Edits to a minibinder against a UspA domain-containing protein

The starting design was a 71-residue minibinder set against a bacterial UspA domain-containing protein. Every structure and every effect on binding described here was computed, not measured.

Target: MTILVAYVPRPEGQAALDKGIEIATRRNERLVVVNAGPGGRQEDPSLINGYEAERVEERLSALPIQAEFKQFVRGKSAIEEIEEMVEQLQVSVLIIGLRKRSPVGKLLLGSMAQEILLNVPCPVLAVKAA

Starting design: MKLEEKKKEVIKLFKELEKKGYEKNKKLAFPGDEGTFFVLSPDQFKRAAEIIEEESFLESAKETVKELLKQ

This is the structural model for those sequences.
Amino acid sequence: MTILVAYVPRPEGQAALDKGIEIATRRNERLVVVNAGPGGRQEDPSLINGYEAERVEERLSALPIQAEFKQFVRGKSAIEEIEEMVEQLQVSVLIIGLRKRSPVGKLLLGSMAQEILLNVPCPVLAVKAA
Amino acid sequence: MKLEEKKKEVIKLFKELEKKGYEKNKKLAFPGDEGTFFVLSPDQFKRAAEIIEEESFLESAKETVKELLKQ
């Protein structure tokens, strides 16, 4: 069973990563951290660069659990990649970050977070930066 | 109350919700600690509770199901 974190290089992404590490370590569960986007000419601030990827990989390698980082930049949206991983890895919980106050029930989320919450076939834990 | 006892209590409440015709695959959202929240359907609850293992998760799920049962 796998815990999946959708990571972005922002405070809410770090909060999601911290929570995923906490839960996976407590459960001795496999952790996968993903950063994804389609790539191309448009700048995508949600994609991390190689230096940032190395920092994340170093953090994960120091953990007492099986943990890995994956980045996909291959013409698919982050949502498409996450949906595929949830099925392929039999993800038990997906953890995502929320940028701002997002009242439960009104779904004032960004379009990507809303699509994840509605469509992903596993439990989702949404974390806001402190 | 211990986590296992609270988990069993909330599982019973989800079963009551299903008996009233609530769809087992319809997602519910409920709050956790410090601006965190969970989204899952009744058929996912037992597995999620085993993994998350947090009293705040169980308490929030309980409160949410009790409110739905009042309707």
């Amino acid at each position: 069973m796998t815990i999946l974190v959708a990571y972005v290089p922002r405070p809410e992404g770090q909060a999601a990563l911290d929570k995923g590490i906490e839960i996976a370590t407590r459960r001795n569960e496999r952790l996968v951290v993903v950063n994804a986007g389609p790539g191309g000419r448009q700048e995508d601030p949600s994609l991390i660069n190689g230096y940032e990827a190395e920092r994340v990989e170093e953090r994960l390698s120091a953990l007492p659990i099986q943990a890995e980082f994956k980045q996909f930049v291959r013409g698919k949206s982050a949502i498409e990649e996450i949906e595929e991983m949830v099925e392929q890895l039999q993800v038990s919980v997906l953890i995502i970050g929320l940028r701002k106050r997002s009242p439960v029930g009104k779904l004032l989320l960004g379009s990507m977070a809303q699509e994840i919450l509605l469509n992903v076939p596993c439990p989702v834990l949404a974390v806001k930066a402190a | 109350m211990k986590l296992e006892e609270k988990k069993k209590e909330v599982i019973k409440l989800f079963k009551e919700l299903e008996k009233k015709g609530y769809e087992k695959n319809k997602k519910l959202a409920f709050p956790g600690d410090e601006g965190t929240f969970f989204v899952l359907s009744p058929d996912q609850f037992k597995r999620a509770a085993e993994i998350i293992e947090e009293e705040s998760f169980l308490e929030s799920a309980k409160e949410t199901v009790k409110e739905l049962l009042k309707q």

The binder's second strand paired with a target strand, with binder Phe37 and Val39 making backbone hydrogen bonds to target Ala126 and Val124. Its second helix covered target Pro123 and a patch around Met1, Ser92 and Val93. In the following loop, binder Glu53 formed a salt bridge with target Arg27, as binder Glu54 did with target Lys19 and Arg26. Each variant was built on the best design so far, called the reference, and compared with it.

1. Binding was evaluated for F37V+I51N, which was predicted to hurt it severely. Binder Phe37 had rested on target Leu98, Leu117 and Ala126, and binder Ile51 on target Ile3, Ser92 and Val93. The variant had no reliable placement. Shrinking one hydrophobic side chain and making the other polar probably weakened packing, though their effects could not be separated.

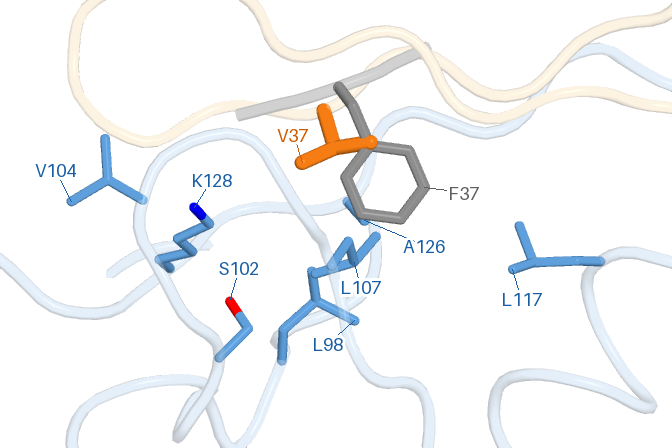
Binder edit F37V, with the old side chain gray, the new one orange, and target residues including Leu98, Leu117 and Ala126 blue. The close-ups each come from a single predicted structure, whose polar contacts are dashed; some don't hold up in repeat predictions, and the text doesn't count them.

2. F57M was a predicted gain for binding and became the reference. Neither side chain, in the binder's third helix, held a steady target contact. Elsewhere, binder Lys27 reached target Leu118, binder Thr36 met target Val127, and binder Gly35 gained a backbone hydrogen bond with target Lys128. Binder Gln44 lost its bond to target Pro121, and binder Glu53 its packing on target Arg27. The benefit was presumably indirect.

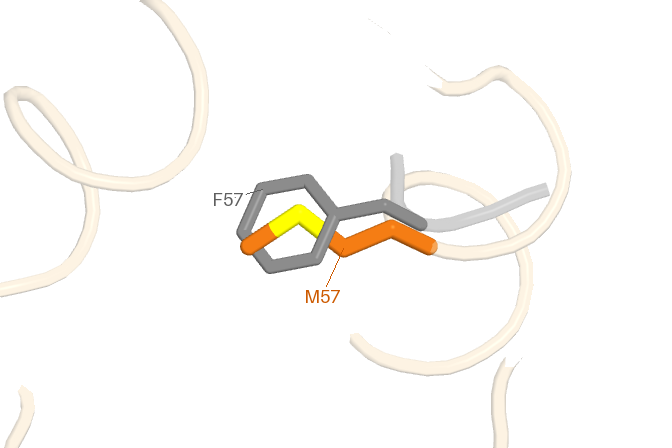
Binder edit F57M, with no target residue near enough to draw.

3. With I51S, the modelled interface was far worse than the reference's. Binder Ile51 had leaned on target Val93, and with serine no dependable pose emerged. A small polar side chain probably could not cover this hydrophobic spot.

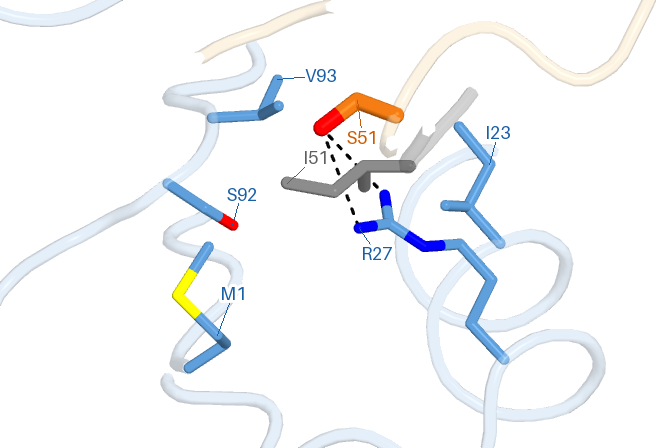
Binder edit I51S near target Ile23, Ser92 and Val93.

4. For F37M+A48Q, predicted affinity fell sharply. Binder Phe37 had contacted target Leu98, Leu107 and Ala126, while binder Ala48, in the second helix, sat against target Pro123. The variant could not be placed with confidence. Losing the ring, crowding the proline, or both may have been responsible.

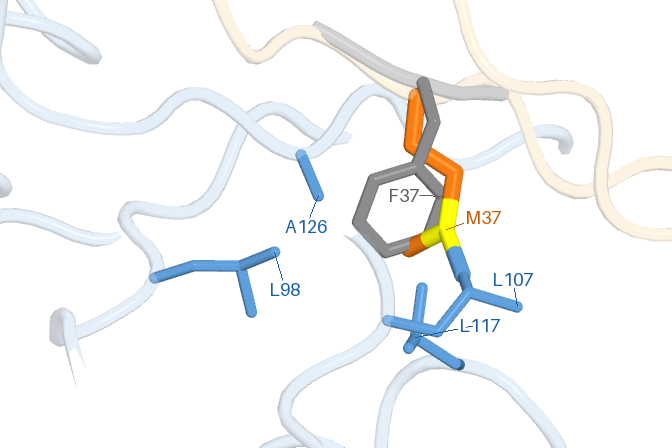
Binder edit F37M beside target Leu98, Leu107, Leu117 and Ala126.

5. When K27M was evaluated, it greatly hurt predicted binding. From a loop, binder Lys27 had lain against target Leu118 and hydrogen-bonded to the backbone of target Val120. Methionine offers similar length but no amino group, which may explain why no convincing complex formed.

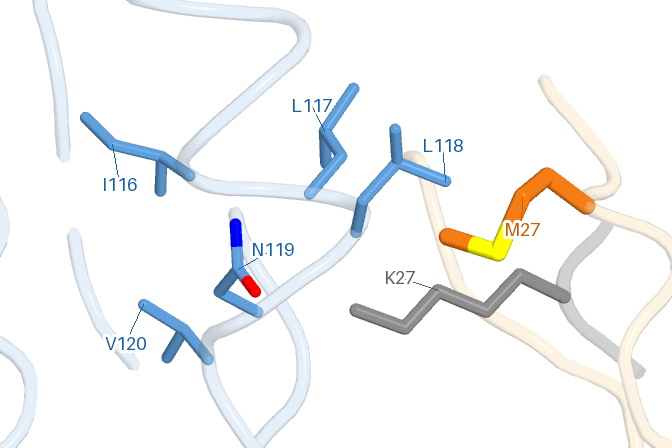
Binder edit K27M near target Leu117, Leu118 and Val120.

6. A48G+I51V was about neutral for predicted binding and was not kept. Binder Gly48 only grazed target Pro123, while binder Val51 kept target Val93 and added Arg27, Ser92 and a backbone hydrogen bond to Arg26. The bond from binder Gly35 to target Lys128 disappeared. Gains and losses may have balanced, with valine preserving the branched, hydrophobic character that serine had lacked.

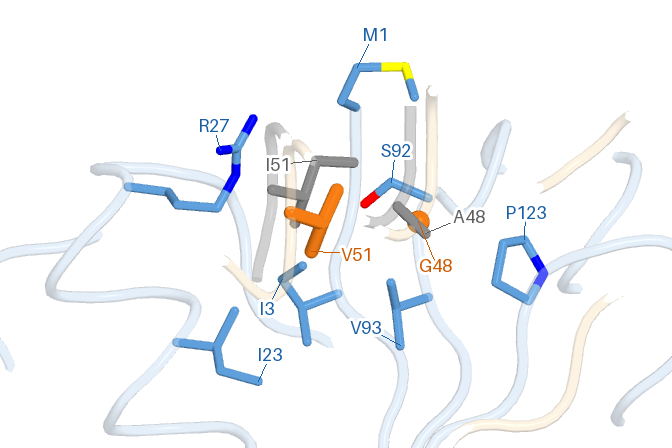
Binder edits A48G+I51V near target Arg27, Ser92, Val93 and Pro123.

7. The computed interface for V39L fell far below that of the reference. Binder Val39 had touched target Leu117 while pairing with target Val124, and leucine left the pose uncertain. Valine is compact and suits strands, so the longer side chain may have disturbed that pairing.

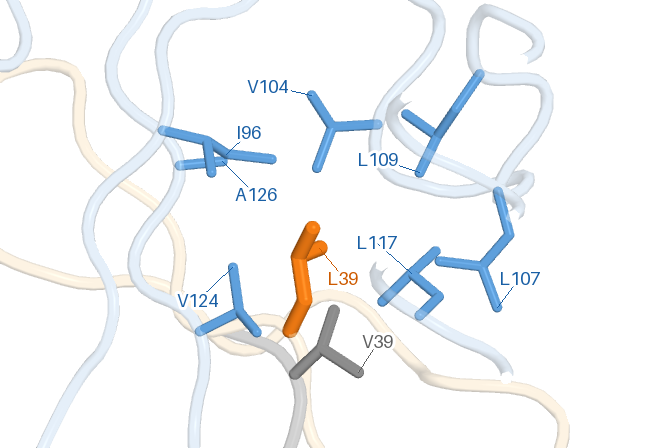
Binder edit V39L among target Leu109, Leu117 and Val124.

8. With K27T+A48K, expected affinity dropped steeply, and no trustworthy pose remained. Threonine was probably too short to reach the target Val120 backbone as binder Lys27 had. Lysine in place of binder Ala48 may also have crowded target Pro123, but neither edit was tested alone.

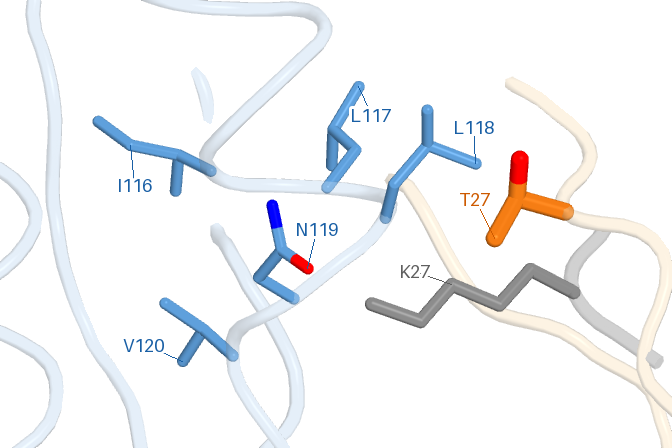
Binder edit K27T beside target Leu118 and Val120.

9. Binding was computed for G35V, which neither clearly helped nor hurt, so glycine stayed. The pose shifted, and binder Val35, in the loop before the second strand, settled against target Lys19 and Val127. Binder Glu34 took over the backbone bond to target Lys128 and formed a salt bridge with target Lys19. Lost packing, including binder Phe37 on target Leu98, may have offset these gains.

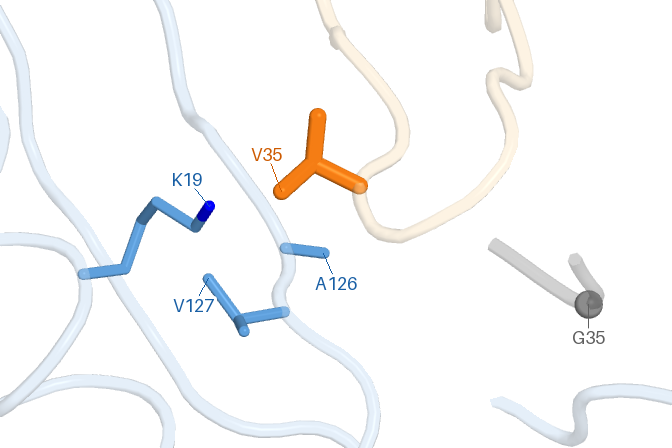
Binder edit G35V near target Lys19, Ala126 and Val127, with the old binder laid onto the new pose.

10. Q44I was a large predicted loss for binding. Binder Gln44, in the second helix, had lain over target Cys122 and Pro123, and the variant found no secure position. This target loop may suit a flexible polar side chain better than a branched hydrophobic one.

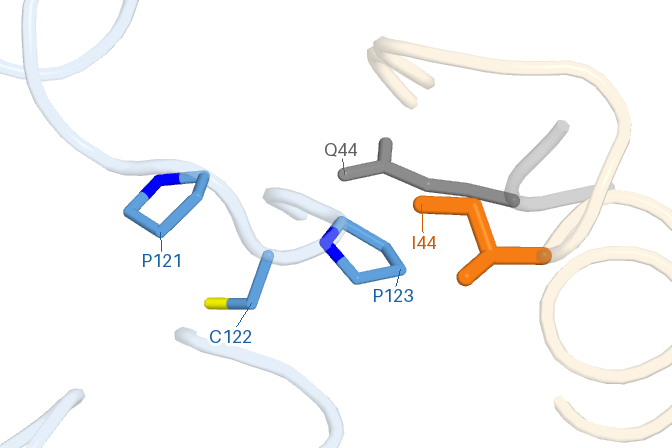
Binder edit Q44I beside target Pro121, Cys122 and Pro123.

11. For F37V+R47F, the modelled interface was worse than the reference's. Binder Val37 kept the backbone bond to target Ala126 but lost the ring's packing. In the second helix, binder Phe47 covered target Met1, as arginine had, and added Ser92. The missing ring at position 37 was a plausible cause, though the edits were not separated.

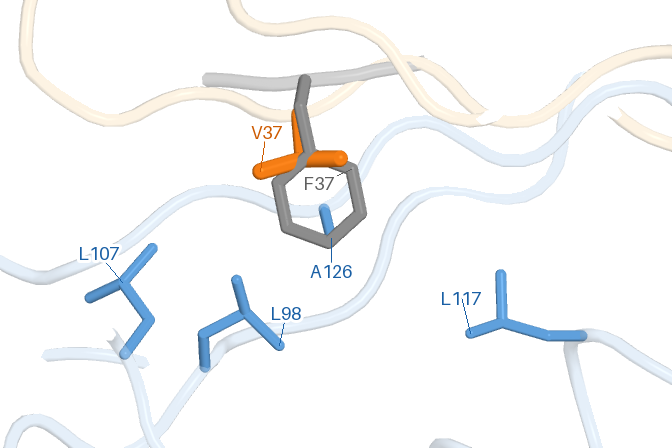
Binder edit F37V near target Leu98, Leu107 and Ala126.

12. F37G+Q44G sent predicted affinity far down, leaving no credible pose. The edits removed the side chains that had covered target Leu98 and Leu107 at one site and Cys122 and Pro123 at the other. Glycine may also have loosened the binder's strand and helix.

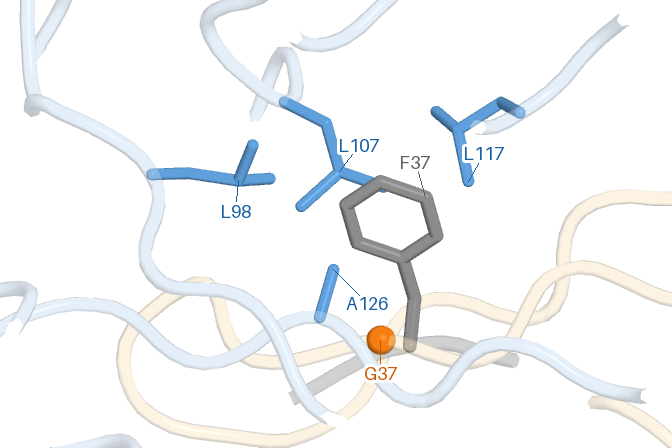
Binder edit F37G beside target Leu98, Leu107 and Leu117.

13. Binding was evaluated for Q44E+M57F, which was predicted to hurt it badly. Binder Glu44 kept glutamine's packing and added a hydrogen bond to the target Cys122 backbone, while binder position 57 still made no steady contact. Binder Lys27 left target Leu118 and bonded to Cys122. These contacts hardly explained so large a loss, which may have reflected the new charge, the reversal of F57M, or both.

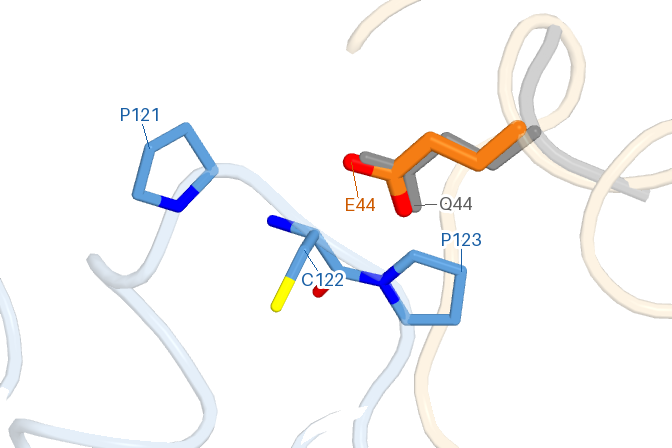
Binder edit Q44E near target Pro121, Cys122 and Pro123.

14. E53D was predicted to be roughly binding-neutral and was not carried forward. Binder Asp53 retained the salt bridge to target Arg27 and also rested against it. Either acid apparently served in this loop.

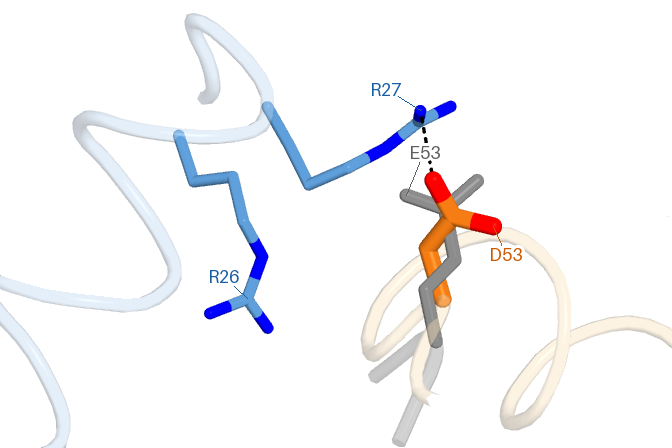
Binder edit E53D beside target Arg26 and Arg27.

15. The computed interface for E53Q+S56K was better than the reference's, and both edits were kept. Binder Gln53 traded the salt bridge with target Arg27 for packing against it, so that charge pair appeared dispensable. Binder position 56, in the third helix, had no lasting target contact before or after. The contacts did not explain the gain, and neither edit could be credited alone.

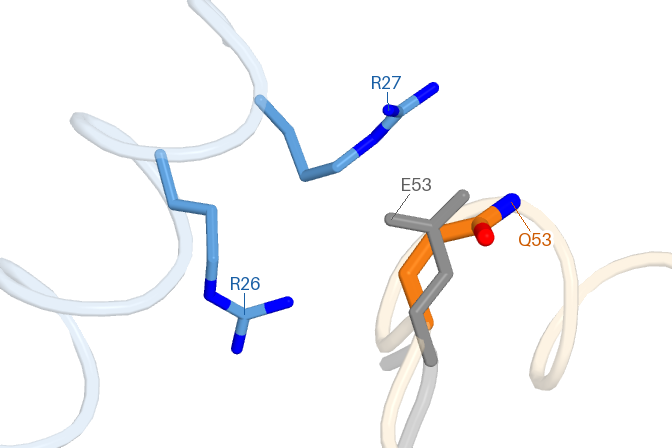
Binder edit E53Q beside target Arg26 and Arg27.

16. With N25D+R47I, predicted affinity rose, and the variant became the reference. Binder Arg47 had only brushed target Met1 and Ser92, whereas isoleucine sat against both and Pro123. Binder Lys27 gained a bond to the target Cys122 backbone, and binder Ile51 reached target Glu29. Better hydrophobic coverage was a plausible cause, although binder Asp25, in a loop with no steady target contact, could have helped indirectly.

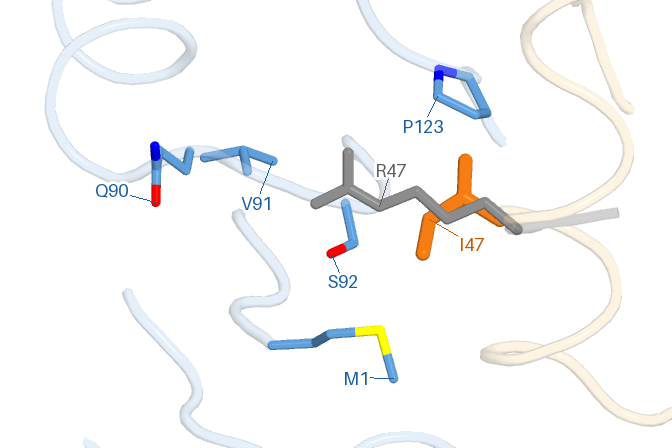
Binder edit R47I near target Met1, Ser92 and Pro123.

The best design overall carried N25D+R47I+E53Q+S56K+F57M. Its predicted binding was far better than the starting design's, with a confidently modelled interface.

Final design: MKLEEKKKEVIKLFKELEKKGYEKDKKLAFPGDEGTFFVLSPDQFKIAAEIIQEEKMLESAKETVKELLKQ

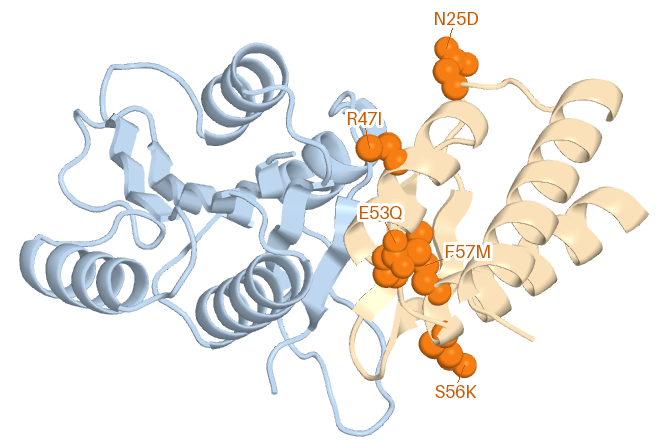
The final complex, with the target pale blue, the binder pale orange, and side chains that differ from the start as orange spheres.

The predictions favored a binder strand paired along target Val124 to Lys128, with a compact valine at binder position 39 and, judging from combined edits, an aromatic ring at 37. In the binder's second helix, they favored glutamine at 44 and a small residue at 48 over target Pro123, and branched hydrophobic side chains at 47 and 51 over target Met1, Ser92 and Val93. Lysine suited binder position 27, where it reached the target backbone, and methionine was preferred at 57 despite making no steady contact. Binder Glu54 kept its salt bridges but was never varied, while position 53 needed no charge. The clearest binder edits to avoid, each a large predicted loss on its own, were K27M, V39L, Q44I and I51S.